The binder covers a patch of its target made of a β-strand, the loop leading into it, and a neighbouring loop and helix. The target is a DUF460 domain-containing protein from a Micrarchaeota archaeon.

Its sequence is: MYVIVGIDAGINVGYAVLDLNGALVAAGVEKEANDETIVRIVAKIGIPSLVASDVSPAPSFVSKVAARFNVRVFTPNKSMTADEKRLIGSNIIDPHIRDAYAAAVKAYRNYANRLRQVDKLGTLEDKNKLKHLIIQGQALAKILKPEHKPKLPHIERRSVKKKSTKKRK

We begin with this 87-residue minibinder: NELELSPEEEARFQAAVRVVREVLGDRFEVSEEEMRRNFAEAVRSGDFGIFQVVPSGNRLFVRVSPNITAESLEELRQLLAFFAAQQ

Computed backbone of the complex, before any changes:
């Protein structure tokens, strides 16, 4: 199962795991966990498509978890406010799980219109794989409408990430 | 497998089982034997966890560690209620 993973780093590490329909499918809190512990927990739940942070820039802990799965980190354009996180996670009392859930929901919402387009395809049996590919950056845009696809989603990366792609040849 | 818990550990474990029963009733299958096994393993290993909930169909995997407190038990209760409401 493909998932979006929200992580609230700190002494108590909160995590919230969504499926690619935005439903919460796992959550928990780990005291003083390192990135390896969170990686093991998440790997038992599903295959990450994206790891989400509620702050910008993402904490190094969150970036390390994303790197272990070879996926990108979603960050908001600016750090989410306490009121925004409370609104999204109004039924979640644990602040660490609430902040992780809010990050994951915001990441999901960034893709939600495109993911709903996959649901409209009717008889397509690998909808979750297509949703995973959409979140991974550019595959669905090439499959459906290659002339308008973005190159990458808005993802926080190291400055050296951009590699010389080519060119000639 | 060694499943013996101290009286304090047993009381914390039973408090968690009570929360699971009160919130979920018969609506979800939760293995209390698995919960006890995982709790005892956390005691032996010094596991950093507090709690985890993973739904799978009509079943919930619930893991609780000896780090759980009265405050985190209430947080677990609310998380279980959240999953139950998604049904």
């Amino acid at each position: 199962m493909y998932v979006i993973v929200g992580i609230d780093a700190g002494i108590n590490v909160g995590y919230a795991v969504l499926d690619l329909n935005g439903a919460l499918v796992a959550a928990g809190v780990e005291k003083e966990a390192n990135d390896e512990t969170i990686v093991r927990i998440v790997a038992k739940i599903g295959i990450p498509s994206l790891v989400a942070s509620d702050v910008s820039p993402a904490p190094s802990f969150v970036s390390k978890v994303a790197a272990r799965f070879n996926v990108r980190v979603f960050t908001p354009n600016k750090s989410m406010t306490a009121d925004e996180k409370r609104l999204i996670g109004s039924n979640i009392i644990d602040p660490h799980i609430r902040d992780a859930y809010a990050a994951a929901v915001k990441a999901y919402r960034n893709y939600a219109n495109r993911l709903r387009q996959v649901d409209k395809l009717g008889t397509l049996e690998d909808k979750n794989k297509l949703k995973h590919l959409i979140i991974q950056g550019q595959a669905l845009a090439k499959i459906l409408k290659p002339e308008h696809k973005p190159k990458l989603p808005h993802i926080e990366r190291r400055s050296v990430k951009k590699k010389s792609t080519k060119k000639r040849k | 497998n060694e499943l013996e818990l101290s009286p304090e550990e047993e009381a914390r474990f039973q408090a968690a089982v009570r929360v699971v029963r009160e919130v979920l009733g018969d609506r979800f299958e939760v293995s209390e034997e698995e919960m006890r096994r995982n709790f005892a393993e956390a005691v032996r290993s010094g596991d950093f966890g507090i709690f985890q909930v993973v739904p799978s169909g009509n079943r919930l995997f619930v893991r609780v560690s000896p780090n759980i407190t009265a405050e985190s038990l209430e947080e677990l209760r609310q998380l279980l209620a959240f999953f139950a409401a998604q049904q």

Every structure and outcome here comes from computation, and none from measurement. Each mutant is made from, and compared with, the parent sequence, meaning the best design so far.

## L3Y

Could I trouble you to judge whether L3Y makes a better or a worse binder? Neither; it is predicted to stay comparable. Position 3 lies in a binder loop. With leucine or tyrosine there, the binder cannot be placed reliably on the target, so we have no contacts to interpret. Leucine stays.

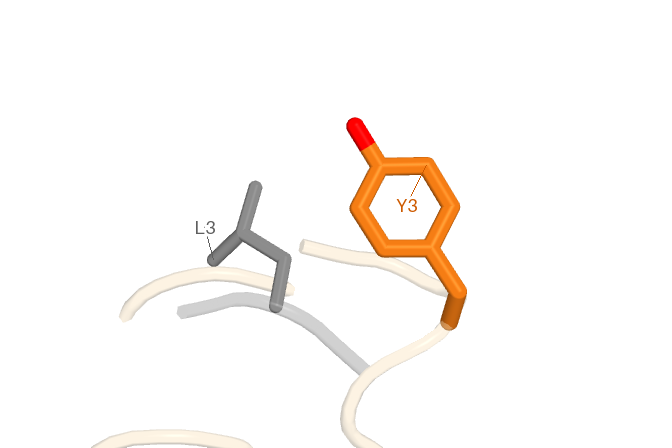
L3Y, with the old binder laid onto the new pose, the old side chain gray and the new orange; target residues, blue in other close-ups, are too distant to draw. Here and below, any dashes link polar atoms that lie close in one sampled model; some don't hold up in repeat predictions, and the text doesn't count them.

## F51Y

Is F51Y likely to strengthen binding? Yes, it is predicted to. The binder now takes a defined position, with its first strand against the target's. Y51, on that strand, shares a backbone hydrogen bond with target V29, rests against V29 and I97, and hydrogen-bonds to D94. The added hydroxyl plausibly anchors the ring where a hydrophobic surface meets a carboxylate. We carry F51Y forward.

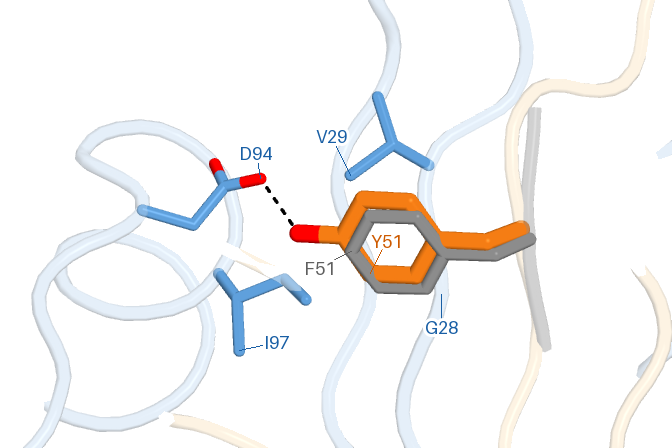
F51Y with target G28, V29, D94 and I97.

## Q52S/E75N

Would Q52S/E75N make the binder better? Probably not; it looks worse. In the parent sequence, strand residue Q52 touches and hydrogen-bonds to target Y15, while E75, in the third helix, lies against the similarly charged target D94. The mutant has no dependable placement. Serine may be too short to reach Y15, but we cannot separate the two changes, and neither is kept.

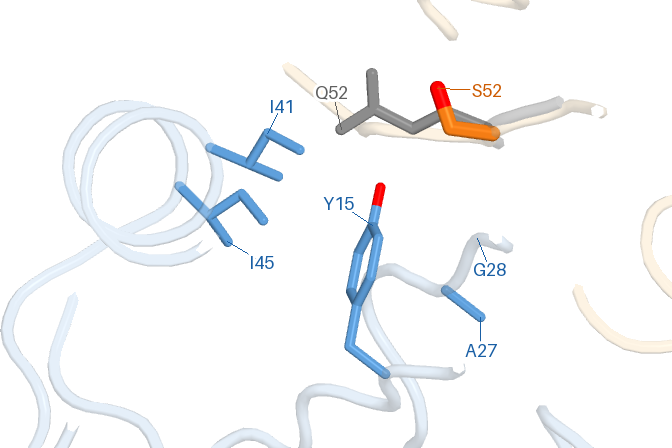
Q52S with target Y15, A27, G28, I41 and I45.

## F83W

True or false: F83W is predicted to bind less tightly than the parent sequence? True, it is. F83, in the binder's third helix, covers target L24, V25 and A26. Tryptophan only grazes L24, and binder Q86 loses its hydrogen bond to that residue's backbone. The larger ring apparently fits this spot poorly, so phenylalanine stays.

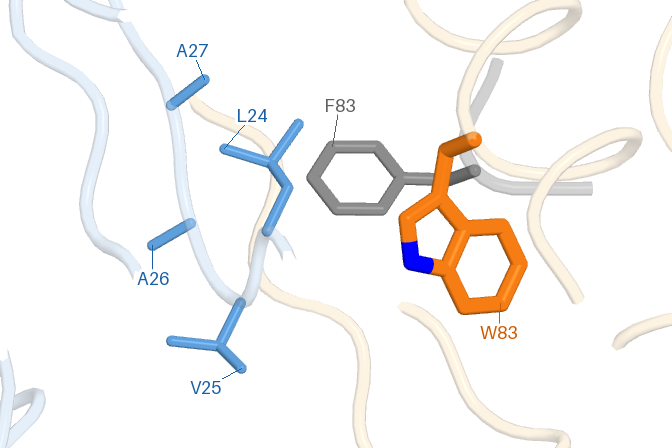
F83W with target L24, V25, A26 and A27.

## E75S

Could E75S cost the binder some of its grip? Yes, the modelled grip loosens. Serine still touches target D94 and removes a close pairing of negative charges, which ought to help. Farther along the helix, however, F83 loses target V25 and A26, and Q86 loses its hydrogen bond to target L24. Those losses may outweigh the relief. We leave E75 in place.

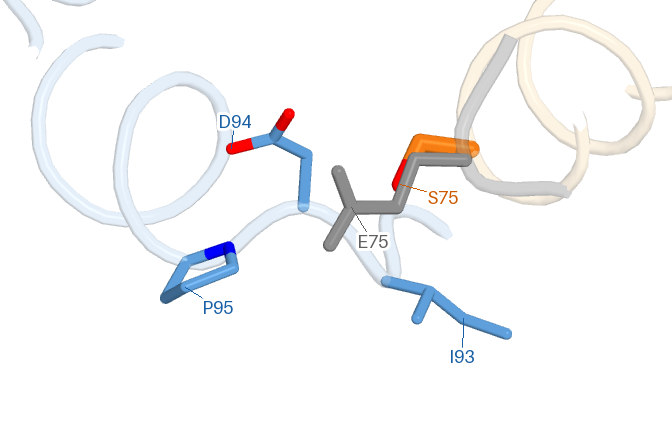
E75S with target I93, D94 and P95.

## P55R

Would you judge P55R to give a better or a worse binder? A far better one, by prediction. Proline, in the binder's first strand, leans on target V25; arginine makes a backbone-to-backbone hydrogen bond with it. Proline has no amide hydrogen to donate, so the gain probably reflects extended strand pairing more than the new charge. Although binder I50 loses contact with target K31, P55R joins the parent sequence.

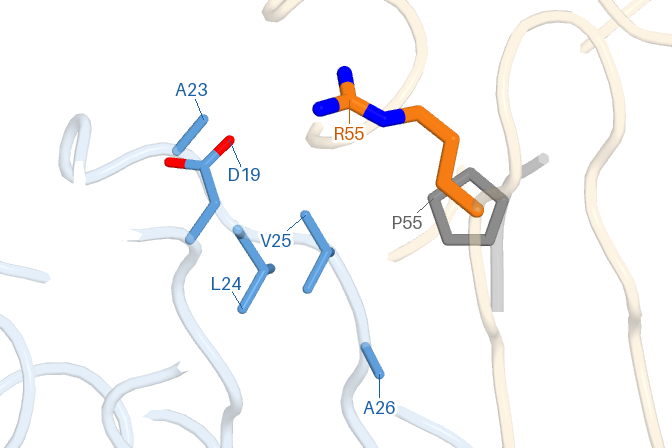
P55R with target D19, A23, L24, V25 and A26.

## F83A

Is F83A likely to strengthen binding? No, it is predicted to weaken it greatly. The phenyl ring spans target L24, V25 and A26, whereas alanine holds no lasting contact, and binder Q86 also slips from target A23. A methyl group seems much too small for this hydrophobic patch. We keep F83.

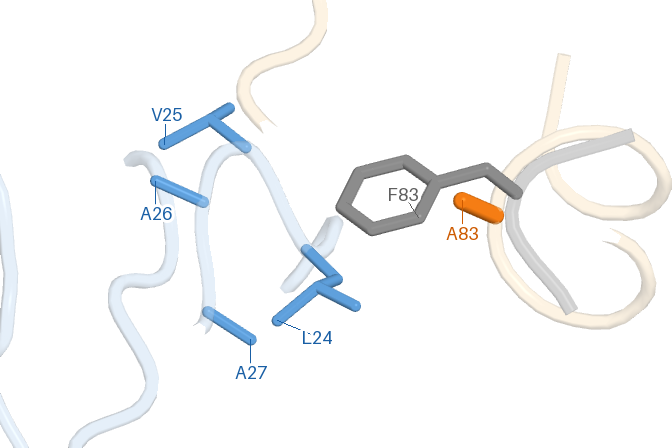
F83A with target L24, V25, A26 and A27.

## F82M/Q86D

Would F82M/Q86D improve the binder? Probably not; it looks far worse. Both positions are in the third helix. Methionine retains the target partners of F82: L24, N91, I92 and Y101. Aspartate, shorter than glutamine and charged, gives up the contacts with target A23 and L24, including the hydrogen bond to the L24 backbone. That casts suspicion on Q86D without clearing F82M, and both are dropped.

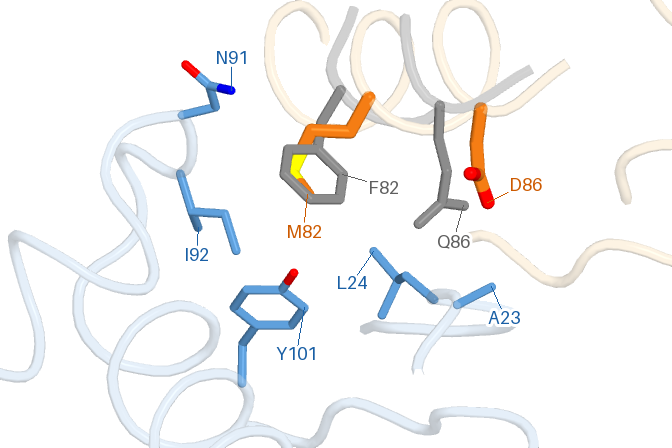
F82M/Q86D with target A23, L24, N91, I92 and Y101.

## L79A

True or false: L79A binds less tightly than the parent sequence in the prediction? True. L79 reaches from the binder's third helix to target A27, and alanine makes no persistent contact. Binder I50 and F83 pick up target K31 and A27 respectively, but this seems not to replace the leucine's fit. L79 stays.

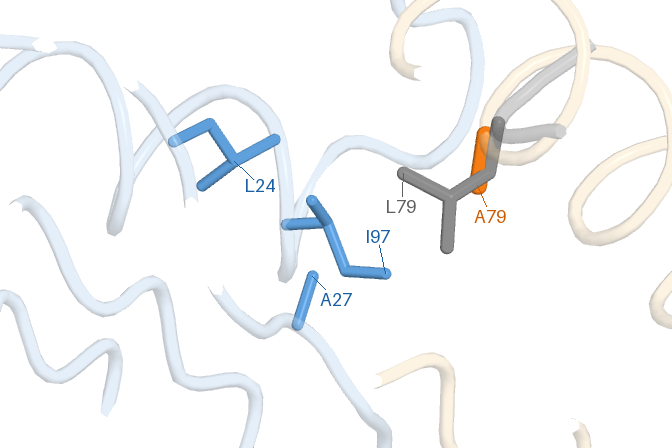
L79A with target L24, A27 and I97.

## Q52N/F83L

Could Q52N/F83L cost the binder some of its grip? Yes, the predicted grip loosens sharply. On the strand, asparagine preserves the hydrogen bond to target Y15. On the helix, leucine retains target L24 but loses V25 and A26. Reduced hydrophobic coverage is the likelier cause, though this pair cannot prove it. Neither change is kept.

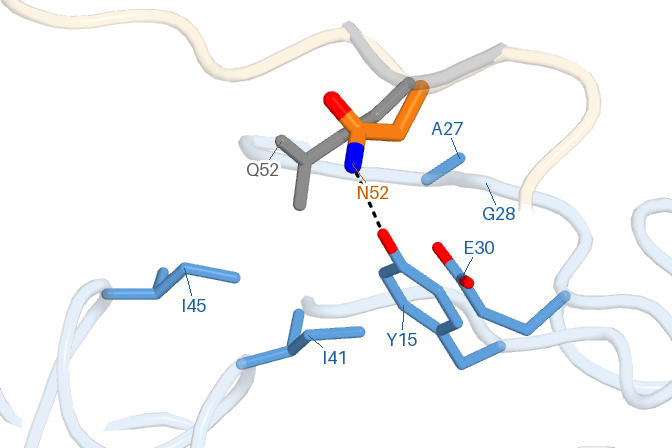
Q52N with target Y15, A27, G28, E30, I41 and I45.

## R55P/Q78M

May I ask whether R55P/Q78M gives a better or a worse binder? A far worse one, as computed. Methionine, in the third helix, touches target I93 just as Q78 does. Proline trades the backbone hydrogen bond with target V25 for simple contact. Binder I50 regains target K31, while Q86 no longer nestles against target A23 and L24. Given what P55R does alone, interrupted strand pairing probably explains much of the decline. The parent sequence stands.

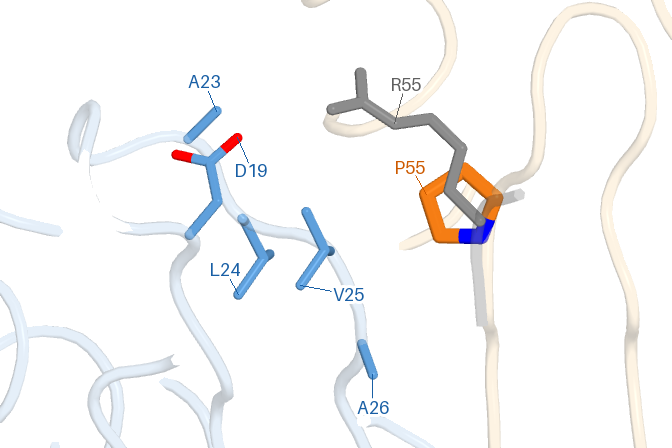
R55P with target D19, A23, L24, V25 and A26.

## L79F

Is L79F likely to strengthen binding? No, the prediction is weaker binding. Leucine touches target A27, and phenylalanine adds L24 and I97. But its helix neighbours pay: F83 loses target A26, and Q86 loses target A23 and the hydrogen bond to L24. The extra bulk may unseat the helix, so we retain leucine.

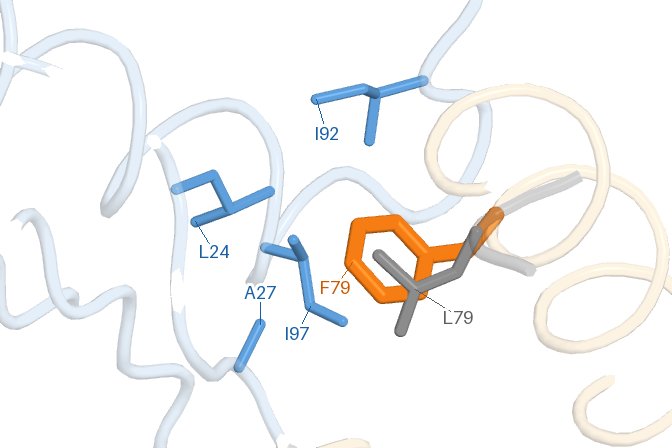
L79F with target L24, A27, I92 and I97.

## F83H

Would F83H make the binder better? Probably not; it looks much worse. Histidine keeps target L24 and V25 but lets go of A26. That loss alone seems small for so large an effect; a polar ring may also be costly to bury against hydrophobic side chains. Phenylalanine remains.

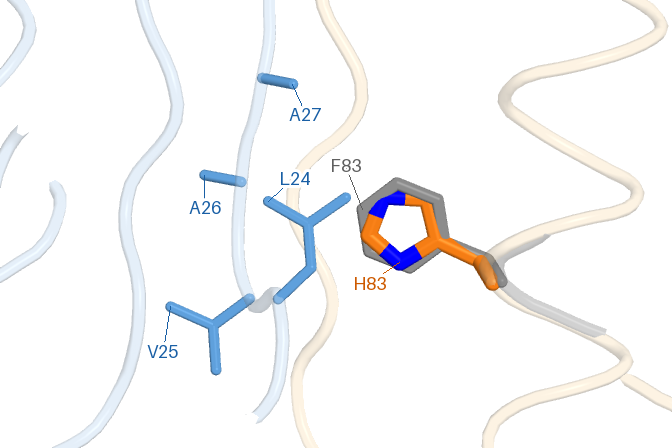
F83H with target L24, V25, A26 and A27.

## L3Y/E75N

True or false: L3Y/E75N is expected to bind less tightly than the parent sequence? False; it is predicted to bind more tightly. Loop position 3 has no stable target contact before or after. N75 gives up target I93 but stays against D94 without a negative charge, and binder I50 regains target K31.

Relief of repulsion is plausible, yet it cannot be the whole story: E75S and Q52S/E75N also remove the charge and fare worse, albeit in an earlier parent sequence. Neither change is isolated here, and we carry both forward.

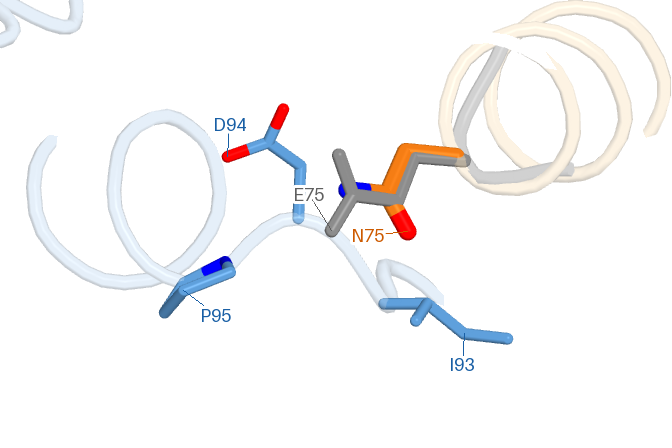
E75N with target I93, D94 and P95.

## Q78S

Could Q78S cost the binder some of its grip? No, the computed grip stays about as before. Serine keeps this helix position against target I93 and adds hydrogen bonds to the backbone of target N91 and I93. These bring no clear gain, perhaps because they merely replace bonds to water. We keep Q78.

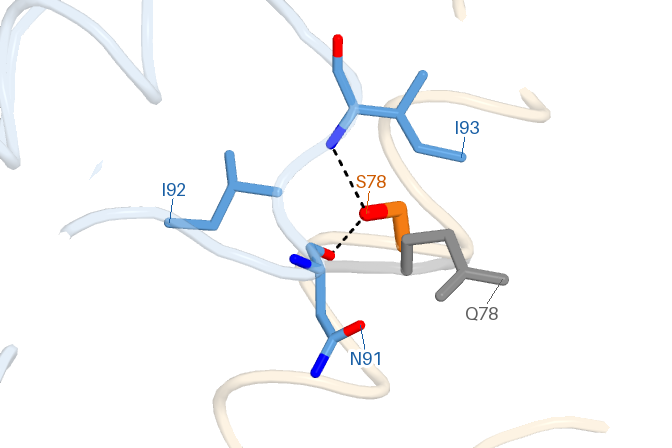
Q78S with target N91, I92 and I93.

## R18E

Could you tell me whether R18E makes a better or a worse binder? Neither; the predictions are comparable. Position 18 is in the binder's first helix, and neither residue engages the target consistently, which probably explains why reversing the charge matters little. R18 stays.

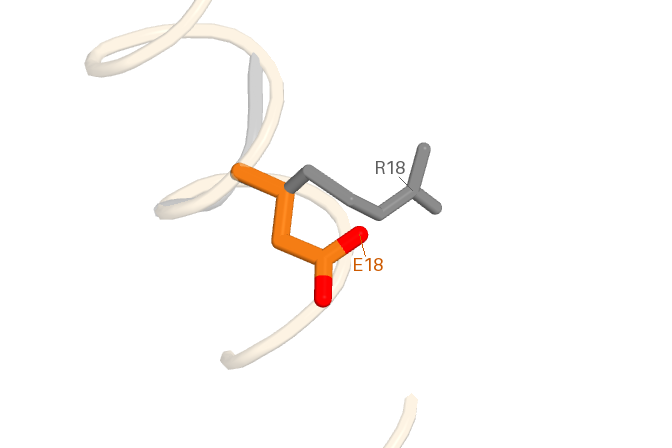
R18E, with no target residue near enough to draw.

## What the predictions favor

The best design overall carries L3Y/F51Y/P55R/E75N. It is predicted to be far better than the start, with a confidently modelled interface.

Its sequence is: NEYELSPEEEARFQAAVRVVREVLGDRFEVSEEEMRRNFAEAVRSGDFGIYQVVRSGNRLFVRVSPNITAESLENLRQLLAFFAAQQ

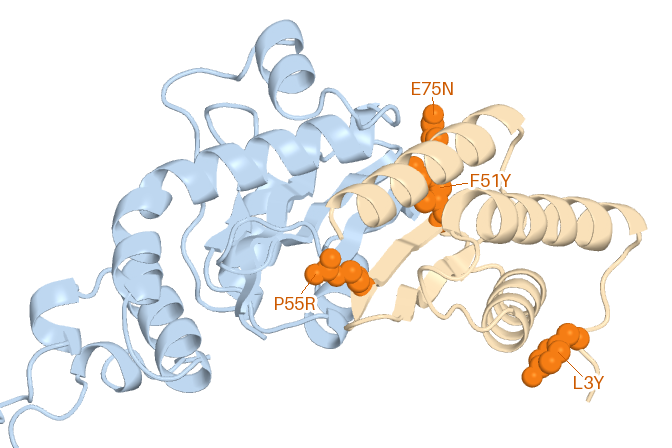
The final complex, with the target pale blue, the binder pale orange and side chains that differ from the start as orange spheres.

The predictions favor a binder strand that pairs with the target's strand through backbone hydrogen bonds: I50 and Y51 with target V29, V53 with target A27, and R55 with target V25. Position 55 seems to need a free backbone amide, so proline is best avoided. Tyrosine suits position 51, reaching both hydrophobic surface and target D94, while an amide side chain at 52 hydrogen-bonds to target Y15.

Alongside, they favor a helix with closely fitted side chains. Leucine at 79 does better than either alanine or phenylalanine. Phenylalanine at 83 covers target L24, V25 and A26, and the smaller, larger and more polar replacements tried all fare worse. F82, bridging target L24 and the N91, I92 and Y101 region, and Q86, bonding to the target L24 backbone, are best retained, though they are only tested together. Beside target D94, neutral asparagine at 75 is favored in company with Y3, whereas position 78 accepts glutamine or serine. Above all, the predictions discourage interrupting the paired strand or gaining a local contact at the expense of F83 and Q86.